# An antibody interface on a Hyphomicrobiales Nudix protein

A glutamate on a helix near the target's C-terminus presents two kinds of surface to a binder: a charged tip that can pair with a basic residue, and a short hydrocarbon stem against which nonpolar groups can rest. The target is a Nudix hydrolase domain-containing protein from Hyphomicrobiales, and the binder is an antibody Fv. All structures and binding outcomes described here are computed predictions, untested by experiment.

Target sequence: MRRVPPRGQMSGMWLLRSLLPIAPFVRRLRHGMTLGVRAIAIRDDRVLLVRHTYTPGWHLPGGGVDVGETAEAAARRELMEEANARATGPLLLHGVFFNPRVGGRDHVVCFRVGDFEQGPLPGPTFEIAEVGTFPLGALPPDTTTSTRRRLEELASGRAPDDCW

Starting design: VH: EVQLVESGGGLVQPGRSLRLSCTASGFSTSSDSIDWVRQAPGKGLEWVAEIKIFVSKLHTEYAESVKGRFTISRDDSKSIVYLQMNSLRTEDTALYYCTRGIYRFTQIDINAYTDVWGKGTTVTVSS VL: DIQMTQSPSSVSASVGDRVTITCRASQSIGSNLNWYQQKPGKAPKLLIYKASTLQSGVPSRFSGSGSGTDFTLTISSLQPEDFASYFCQQKDWDTVTFGGGTKVEME

In silico complex, binder last:
Amino acid sequence: MRRVPPRGQMSGMWLLRSLLPIAPFVRRLRHGMTLGVRAIAIRDDRVLLVRHTYTPGWHLPGGGVDVGETAEAAARRELMEEANARATGPLLLHGVFFNPRVGGRDHVVCFRVGDFEQGPLPGPTFEIAEVGTFPLGALPPDTTTSTRRRLEELASGRAPDDCW
Amino acid sequence: EVQLVESGGGLVQPGRSLRLSCTASGFSTSSDSIDWVRQAPGKGLEWVAEIKIFVSKLHTEYAESVKGRFTISRDDSKSIVYLQMNSLRTEDTALYYCTRGIYRFTQIDINAYTDVWGKGTTVTVSS
Amino acid sequence: DIQMTQSPSSVSASVGDRVTITCRASQSIGSNLNWYQQKPGKAPKLLIYKASTLQSGVPSRFSGSGSGTDFTLTISSLQPEDFASYFCQQKDWDTVTFGGGTKVEME
């Protein structure tokens, strides 16, 4: 019936069908972006920060989102891996940020950690030089600008910026 | 513990300037603030200005009634907070208290209150 | 800005009376409401913070309740030293607002 188009239309349909397996791949190359996460964990007016071995400065705990993993699950995993801190309740979205430093293809999802259980602070690893908690009034001098901005947003209640 | 002592009050004419000082003992750097609160004779309490250090940056806030005329500042080397009051008006006449504000960060909320009050210094703006 | 409406503006009461003072915020402030006592000629003193938490050294006859927009300070059995003015306060990062005050007077 009308399920089989004319031969000319079948040629157009055949070309579209032949490109279907490639279309998602081409779209991925043109529009591919990375997603990272960061976590704000505060207890007793002290914030949990980490120092990586390969970059200067103190950062919020975090890392990349793995394939097959939600952003919230990634934030929970990175907290445990980097800081031995186990989130025990839901994470709250602080904001989603464009990160211009990675070729304009990176975004960061920042969460606020509600309840968490802090184990002993981990010693250094190959990737993590140091982990610590710091008073919000007396952060390390080399705390990154992005970390300071997120904490100022949290404290003031102002809408988060759209850049990291 | 923390004690706050105000000074610099007095009688001034409208349009003139005056500088109040607040000397703090045990002044904390961790999420604490110093606030000026005033009370006109027979009236309620009115917040004036606040200064605090947060994430290693100085933050100041002002009530709308004093914005542009008053400036709050601090000298960490002397543990003193100043309130510079310019273009004074008769409605600025009040007892000015120096106060300590406490900010407590909970897991998802910020909670704030005023726990220490000085005795106050009187400012009278009169022709 | 948040407006704090405090009532009553004054109350006449006797020793032993139960006194209730209310404070209403123009928008929700969660539990971020504080209460202060001011005796004549003295600086204010913190009674209650975070709506219901008693400051150290404050007698248990004082209690606070409420959340959101409506808050209450209660003195369960008025004592002679409780004749004073009482103020509520909302304090956040950017602003601080006091209620108009309530004067508790001897009948």

Binder residues carry the prefix H: or L: for the heavy or light chain, and target residues carry none. Numbering is sequential along each chain and follows no antibody scheme.

In the starting model, CDR-H2 meets that glutamate, E152, along with its helix and the loop bearing L136 and L139. CDR-H3 stretches from the helix to D45, L92 and D115, while CDR-L3 covers the helix end. Each trial is made from, and compared with, the best design so far.

## The helix and its neighbouring loops

Trial 1. For L:W93N, predicted binding to the target is lower. The CDR-L3 tryptophan lies against A155 and S156 at the end of the helix, and a small, polar asparagine probably cannot replace that broad cover. The variant cannot be placed reliably on the target, so its own contacts are unknown.

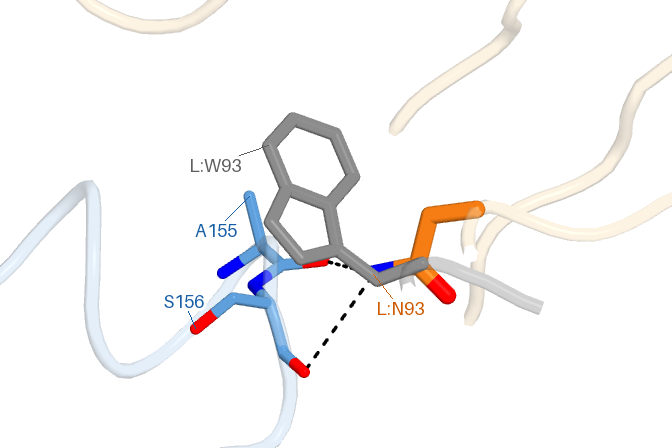
L:W93N beside A155 and S156, with the old side chain in gray, the new one in orange and target residues in blue. These views use one predicted model apiece and draw its polar contacts as dashes; the text follows the consensus of the predictions, so the two can differ.

Trial 2. The binder is altered by H:I53L, H:S56G and L:W93Y. Its predicted grip on the target is thereby loosened. Beforehand, H:I53 only grazes G137, H:S56 hydrogen-bonds to R148, and L:W93 covers the helix end. Glycine removes the serine hydroxyl and tyrosine offers a smaller ring system than tryptophan, but without a dependable structure or separate tests, no single substitution can be blamed.

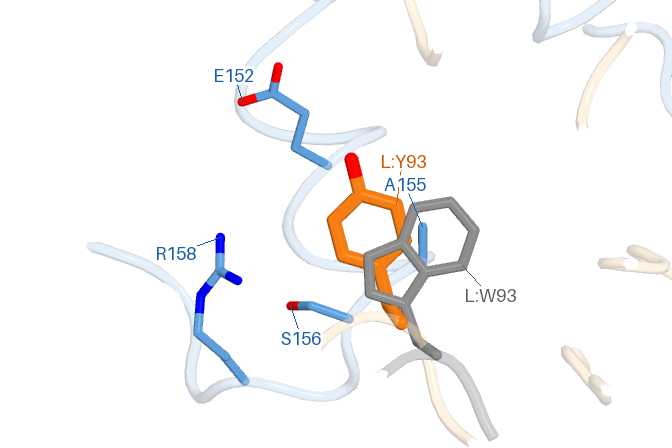
L:W93Y with target residues E152, A155, S156 and R158.

Trial 3. With H:V55W and L:D94A, binding drops, per the model. H:V55 nestles among L139, L151 and E152, while its backbone hydrogen-bonds to R148 and to the backbone of L136. Tryptophan may be too bulky for so close a fit. L:D94 has no stable target contact, though its replacement could affect the shape of CDR-L3.

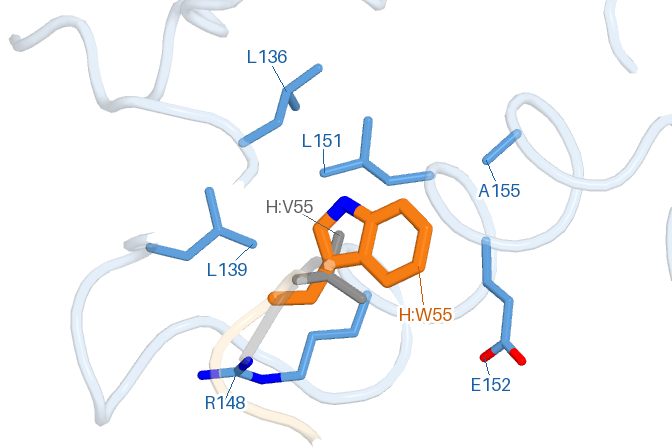
H:V55W among L136, L139, R148, L151 and E152.

Trial 4. For H:T29N, H:S56G and H:I110F, computed binding is lower. H:T29 in CDR-H1 has no lasting contact to lose, whereas H:S56 bonds to R148 and H:I110 in CDR-H3 rests on A155. A rigid phenyl ring may fit against that alanine less well than isoleucine does, but the variant's placement is uncertain and the effects cannot be separated.

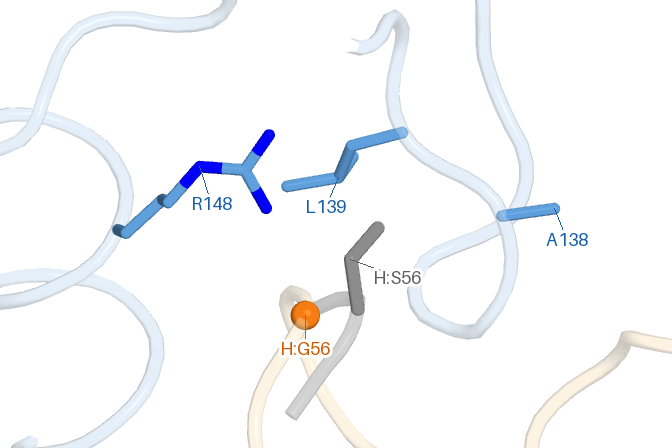
H:S56G near A138, L139 and R148.

Trial 5. The binder is altered by H:V55Q, H:S56W and H:F105K, and its modelled grip slackens. Glutamine brings an amide into the valine's largely nonpolar surroundings, and tryptophan replaces the small serine beside R148. Lysine puts a charge where the H:F105 ring lies against L136 and A155. Any of these could be costly, and no trustworthy complex emerges to distinguish them.

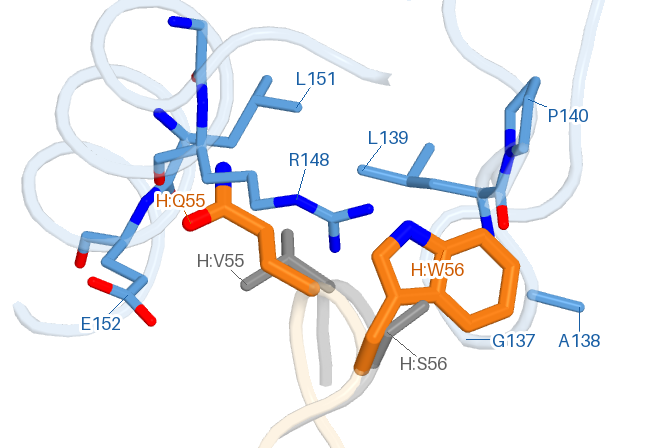
H:V55Q and H:S56W laid onto the earlier design's pose, near L139, R148, L151 and E152.

Trial 6. With H:V55M and H:Q107N, binding falls in the model. Methionine keeps position 55 hydrophobic but exchanges a compact, branched side chain for a long, flexible one. Asparagine shortens the CDR-H3 glutamine that touches G114 and hydrogen-bonds to D115. Both preserve the general chemistry, which suggests that shape matters at one position or both.

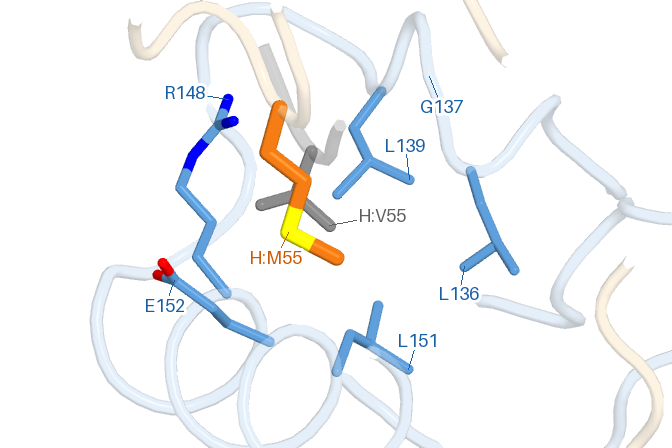
H:V55M among L136, L139, R148, L151 and E152.

Trial 7. For H:I110Y alone, expected binding is lower. The isoleucine makes a simple nonpolar contact with A155, and the tyrosine variant has no well-defined bound position. Together with the phenylalanine of trial 4, this suggests that an aliphatic side chain suits this spot better than an aromatic one.

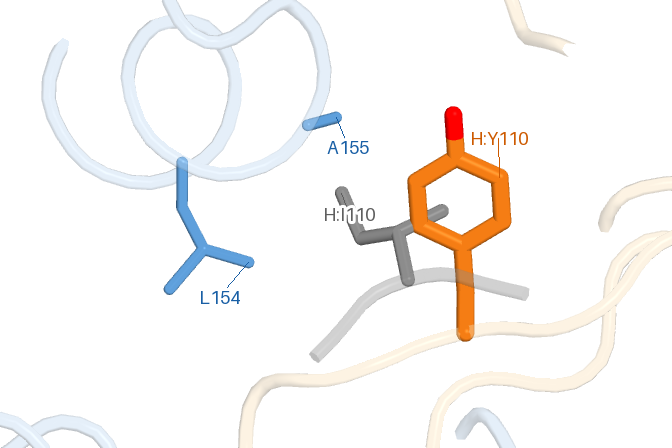
H:I110Y beside L154 and A155.

Trial 8. The binder is altered by H:S56K. Its predicted hold on the target is thereby weakened. The hydroxyl that bonds to R148 gives way to a long, positively charged side chain. Crowding is a plausible cause, perhaps compounded by the arginine's like charge, although the modelled complex is too uncertain to confirm either.

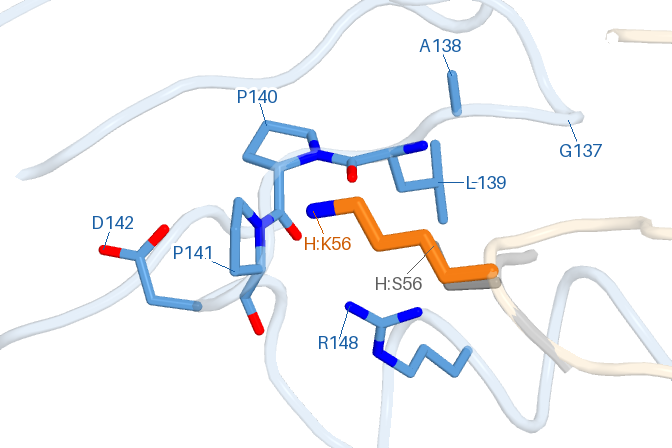
H:S56K laid onto the earlier design's pose, near L139, P140, D142 and R148.

Trial 9. With H:S56D and L:W93Y, modelled binding drops. Aspartate could in principle replace the serine's hydrogen bond with a salt bridge to R148, but no reliable structure supports this. Tyrosine again reduces the aromatic surface available to A155 and S156, so the loss may arise on either chain.

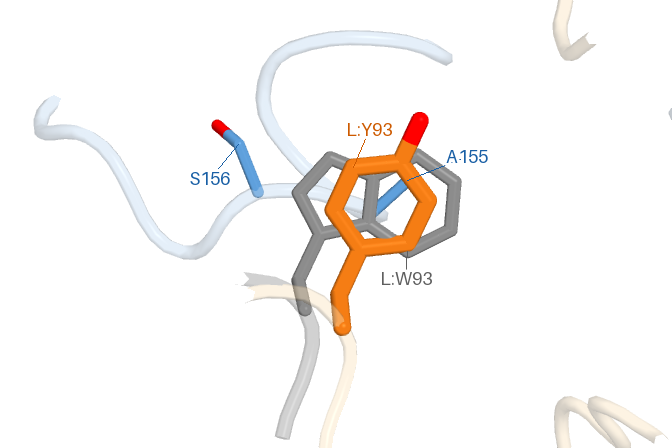
L:W93Y beside A155 and S156.

Trial 10. For H:F54L, L:W93E and L:D94N, predicted binding is lower. The H:F54 ring spans L136 in the loop and L151, E152 and A155 in the helix, a reach that leucine may not match. Glutamate also replaces the tryptophan's cover of the helix end with a charge, while L:D94N alters a residue with no persistent contact. The starting design remains the best design so far.

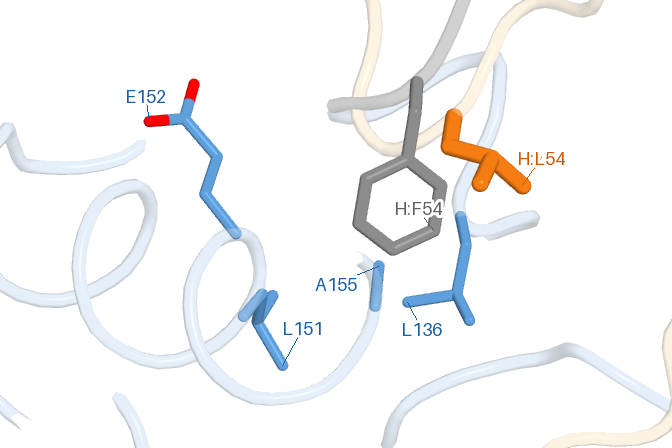
H:F54L among L136, L151, E152 and A155.

## The strands and the hydrophobic patch

Trial 11. The binder is altered by H:Q107S. Its predicted grip on the target is thereby greatly tightened. Where glutamine touches G114 and bonds to D115, serine hydrogen-bonds to the backbone of strand residues I40, I42 and V113 and sits against R112 and V113. Its own backbone pairs with that of I42, and nearby H:F105 gains a main-chain hydrogen bond with the backbone of D45.

The likely explanation is that a short side chain lets CDR-H3 settle close to the strands, where a hydroxyl, able both to donate and to accept hydrogen bonds, can satisfy exposed peptide groups. H:Q107S is carried forward.

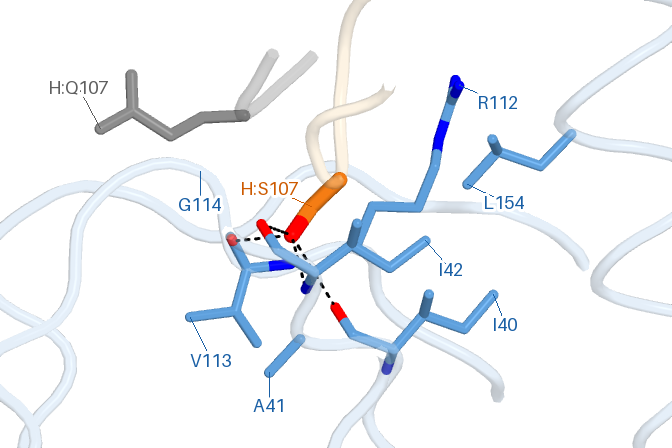
H:Q107S with I40, I42, R112, V113 and G114.

Trial 12. With H:F54V, binding declines, per the model. Valine only brushes L136 and A155 and loses the phenylalanine's contacts with L151 and E152. Hydrophobicity alone therefore seems insufficient here: the side chain apparently needs enough size to fill the space between loop and helix. Phenylalanine stays.

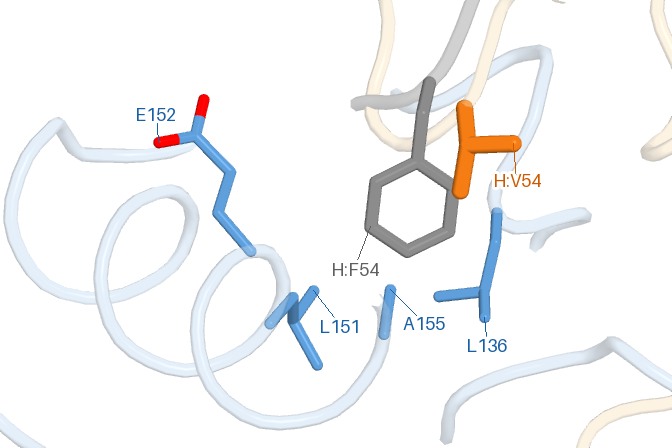
H:F54V among L136, L151, E152 and A155.

## Around E152 and L136

Trial 13. For H:T29D, H:S56G and H:K57R, predicted binding is higher. Arginine keeps the lysine's salt bridge with E152 and also lies against that residue, while H:H59 gains a hydrogen bond to it. H:D29 lightly touches P135 and G137. Glycine gives up the hydrogen bond to R148, keeping only a faint contact.

Fuller engagement of E152 is a reasonable explanation, although no substitution is isolated. H:S56G also appears in the unfavorable trials 2 and 4, so it is tolerated in this setting without being demonstrably helpful. All three substitutions are carried forward.

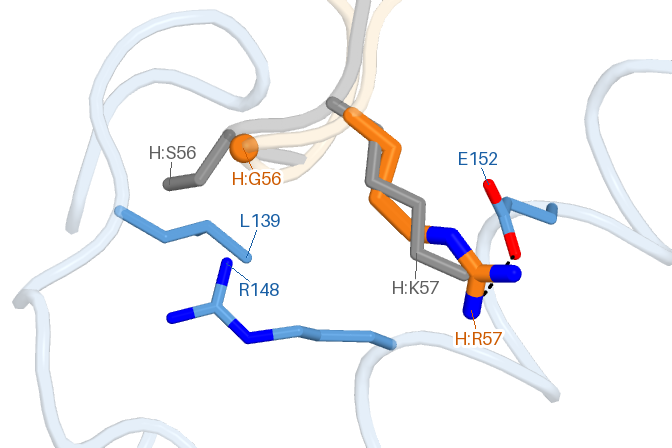
H:K57R and H:S56G with L139, R148 and E152.

Trial 14. The binder is altered by H:F54M and H:F105R, and its computed grip loosens sharply. Both phenylalanines contact L136 and A155, one from CDR-H2 and the other from CDR-H3. Exchanging them for a flexible methionine and a charged arginine probably dismantles this shared hydrophobic cluster. D45 is a conceivable partner for the arginine, but the model finds no convincing way to seat the variant, which is set aside.

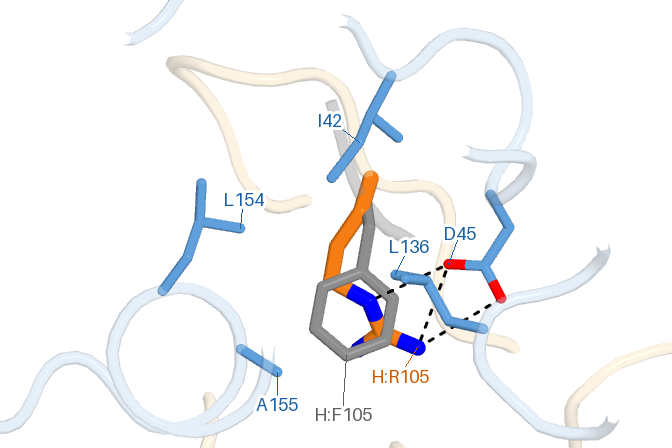
H:F105R with I42, D45, L136, L154 and A155.

Trial 15. With H:S31V and H:N111W, binding rises, per the model. In CDR-H1, serine merely skims L136 and G137, whereas valine makes a proper nonpolar contact with L136, plausibly extending the cluster around that leucine. Neither residue at position 111 touches the target consistently, so contacts cannot explain any contribution from the tryptophan. The gain comes despite the loss of the backbone hydrogen bond between H:V55 and L136, and both substitutions are carried forward.

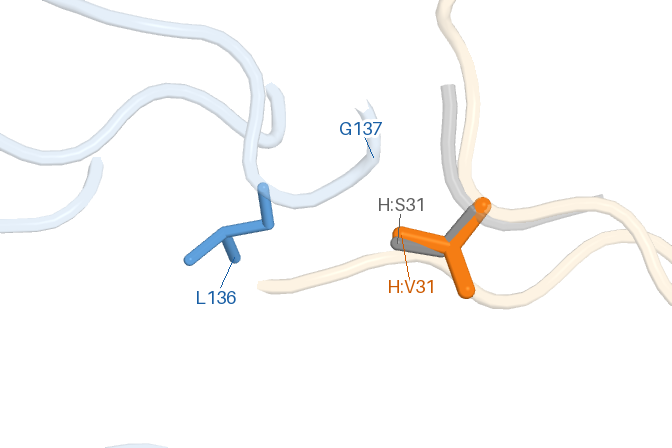
H:S31V beside L136 and G137.

## The flanks at L92 and R148

Trial 16. For H:G56E, H:F105H and H:I108N, predicted binding is far lower. In the best design so far, H:F105 lies against L136, L154 and A155, and H:I108 against L92 and G114. Histidine and asparagine make both positions more polar, while glutamate adds bulk and charge beside R148. The variant has no reliable bound structure to show which matters most, and it is not kept.

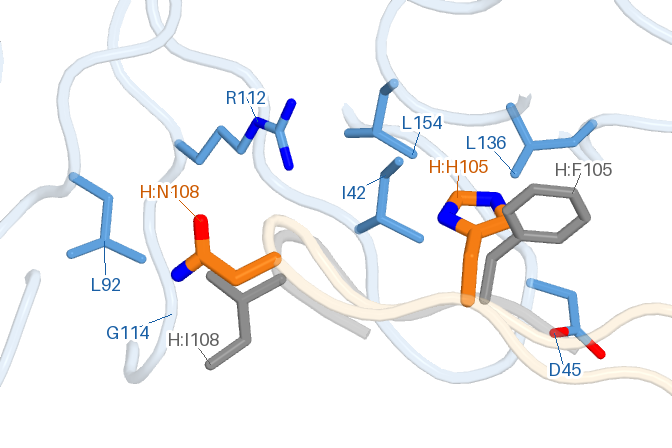
H:F105H and H:I108N laid onto the earlier design's pose, near D45, L92, G114, L136 and L154.

Trial 17. The binder is altered by H:G56E alone. Its predicted grip is thereby greatly loosened. Glycine only grazes R148, and although glutamate would complement the arginine's charge, the variant cannot be positioned with confidence. Since lysine is also unfavorable here, limited room or backbone geometry seems a likelier constraint than charge. This substitution could by itself account for trial 16, leaving the cost of H:F105H and H:I108N unresolved. Glycine stays.

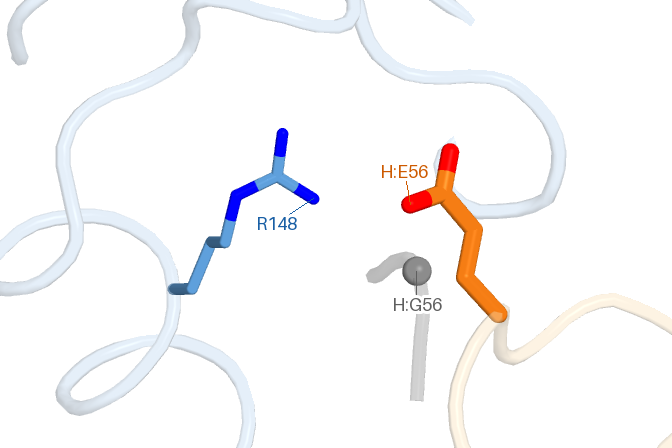
H:G56E laid onto the earlier design's pose, beside R148.

## The whole interface

The best design overall is that of trial 15, which differs from the start by H:T29D, H:S31V, H:S56G, H:K57R, H:Q107S and H:N111W. Its interface is modelled with confidence, and its predicted binding is far better than that of the starting design.

Final design: VH: EVQLVESGGGLVQPGRSLRLSCTASGFSDSVDSIDWVRQAPGKGLEWVAEIKIFVGRLHTEYAESVKGRFTISRDDSKSIVYLQMNSLRTEDTALYYCTRGIYRFTSIDIWAYTDVWGKGTTVTVSS VL: DIQMTQSPSSVSASVGDRVTITCRASQSIGSNLNWYQQKPGKAPKLLIYKASTLQSGVPSRFSGSGSGTDFTLTISSLQPEDFASYFCQQKDWDTVTFGGGTKVEME

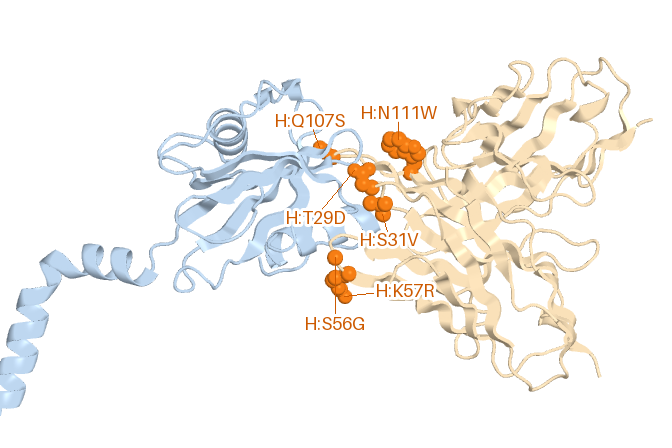
The final complex, with the target in pale blue, the binder in pale orange and side chains that differ from the start as orange spheres.

The predictions favor a binder that combines close backbone hydrogen bonding with a well-fitted hydrophobic centre. The clearest preference is for serine at H:107, against the backbone of I40, I42 and V113, with D45 held nearby by the H:F105 backbone and a salt bridge from H:R104. Around L136 and the helix, the favored arrangement has phenylalanines at H:54 and H:105, tryptophan at L:93, and branched aliphatic residues at H:31, H:55 and H:110, with H:I108 reaching to L92. E152 is met by arginine at H:57 and histidine at H:59. Single substitutions support the choices at H:54, H:56, H:107, H:110 and L:93, while the others rest on grouped substitutions or on contacts alone.

The predictions disfavor shrinking the aromatic residues or making them polar, enlarging H:V55, and placing a ring at H:110. At H:56 they favor glycine or serine over a long charged side chain of either sign, however suitable a partner R148 may appear.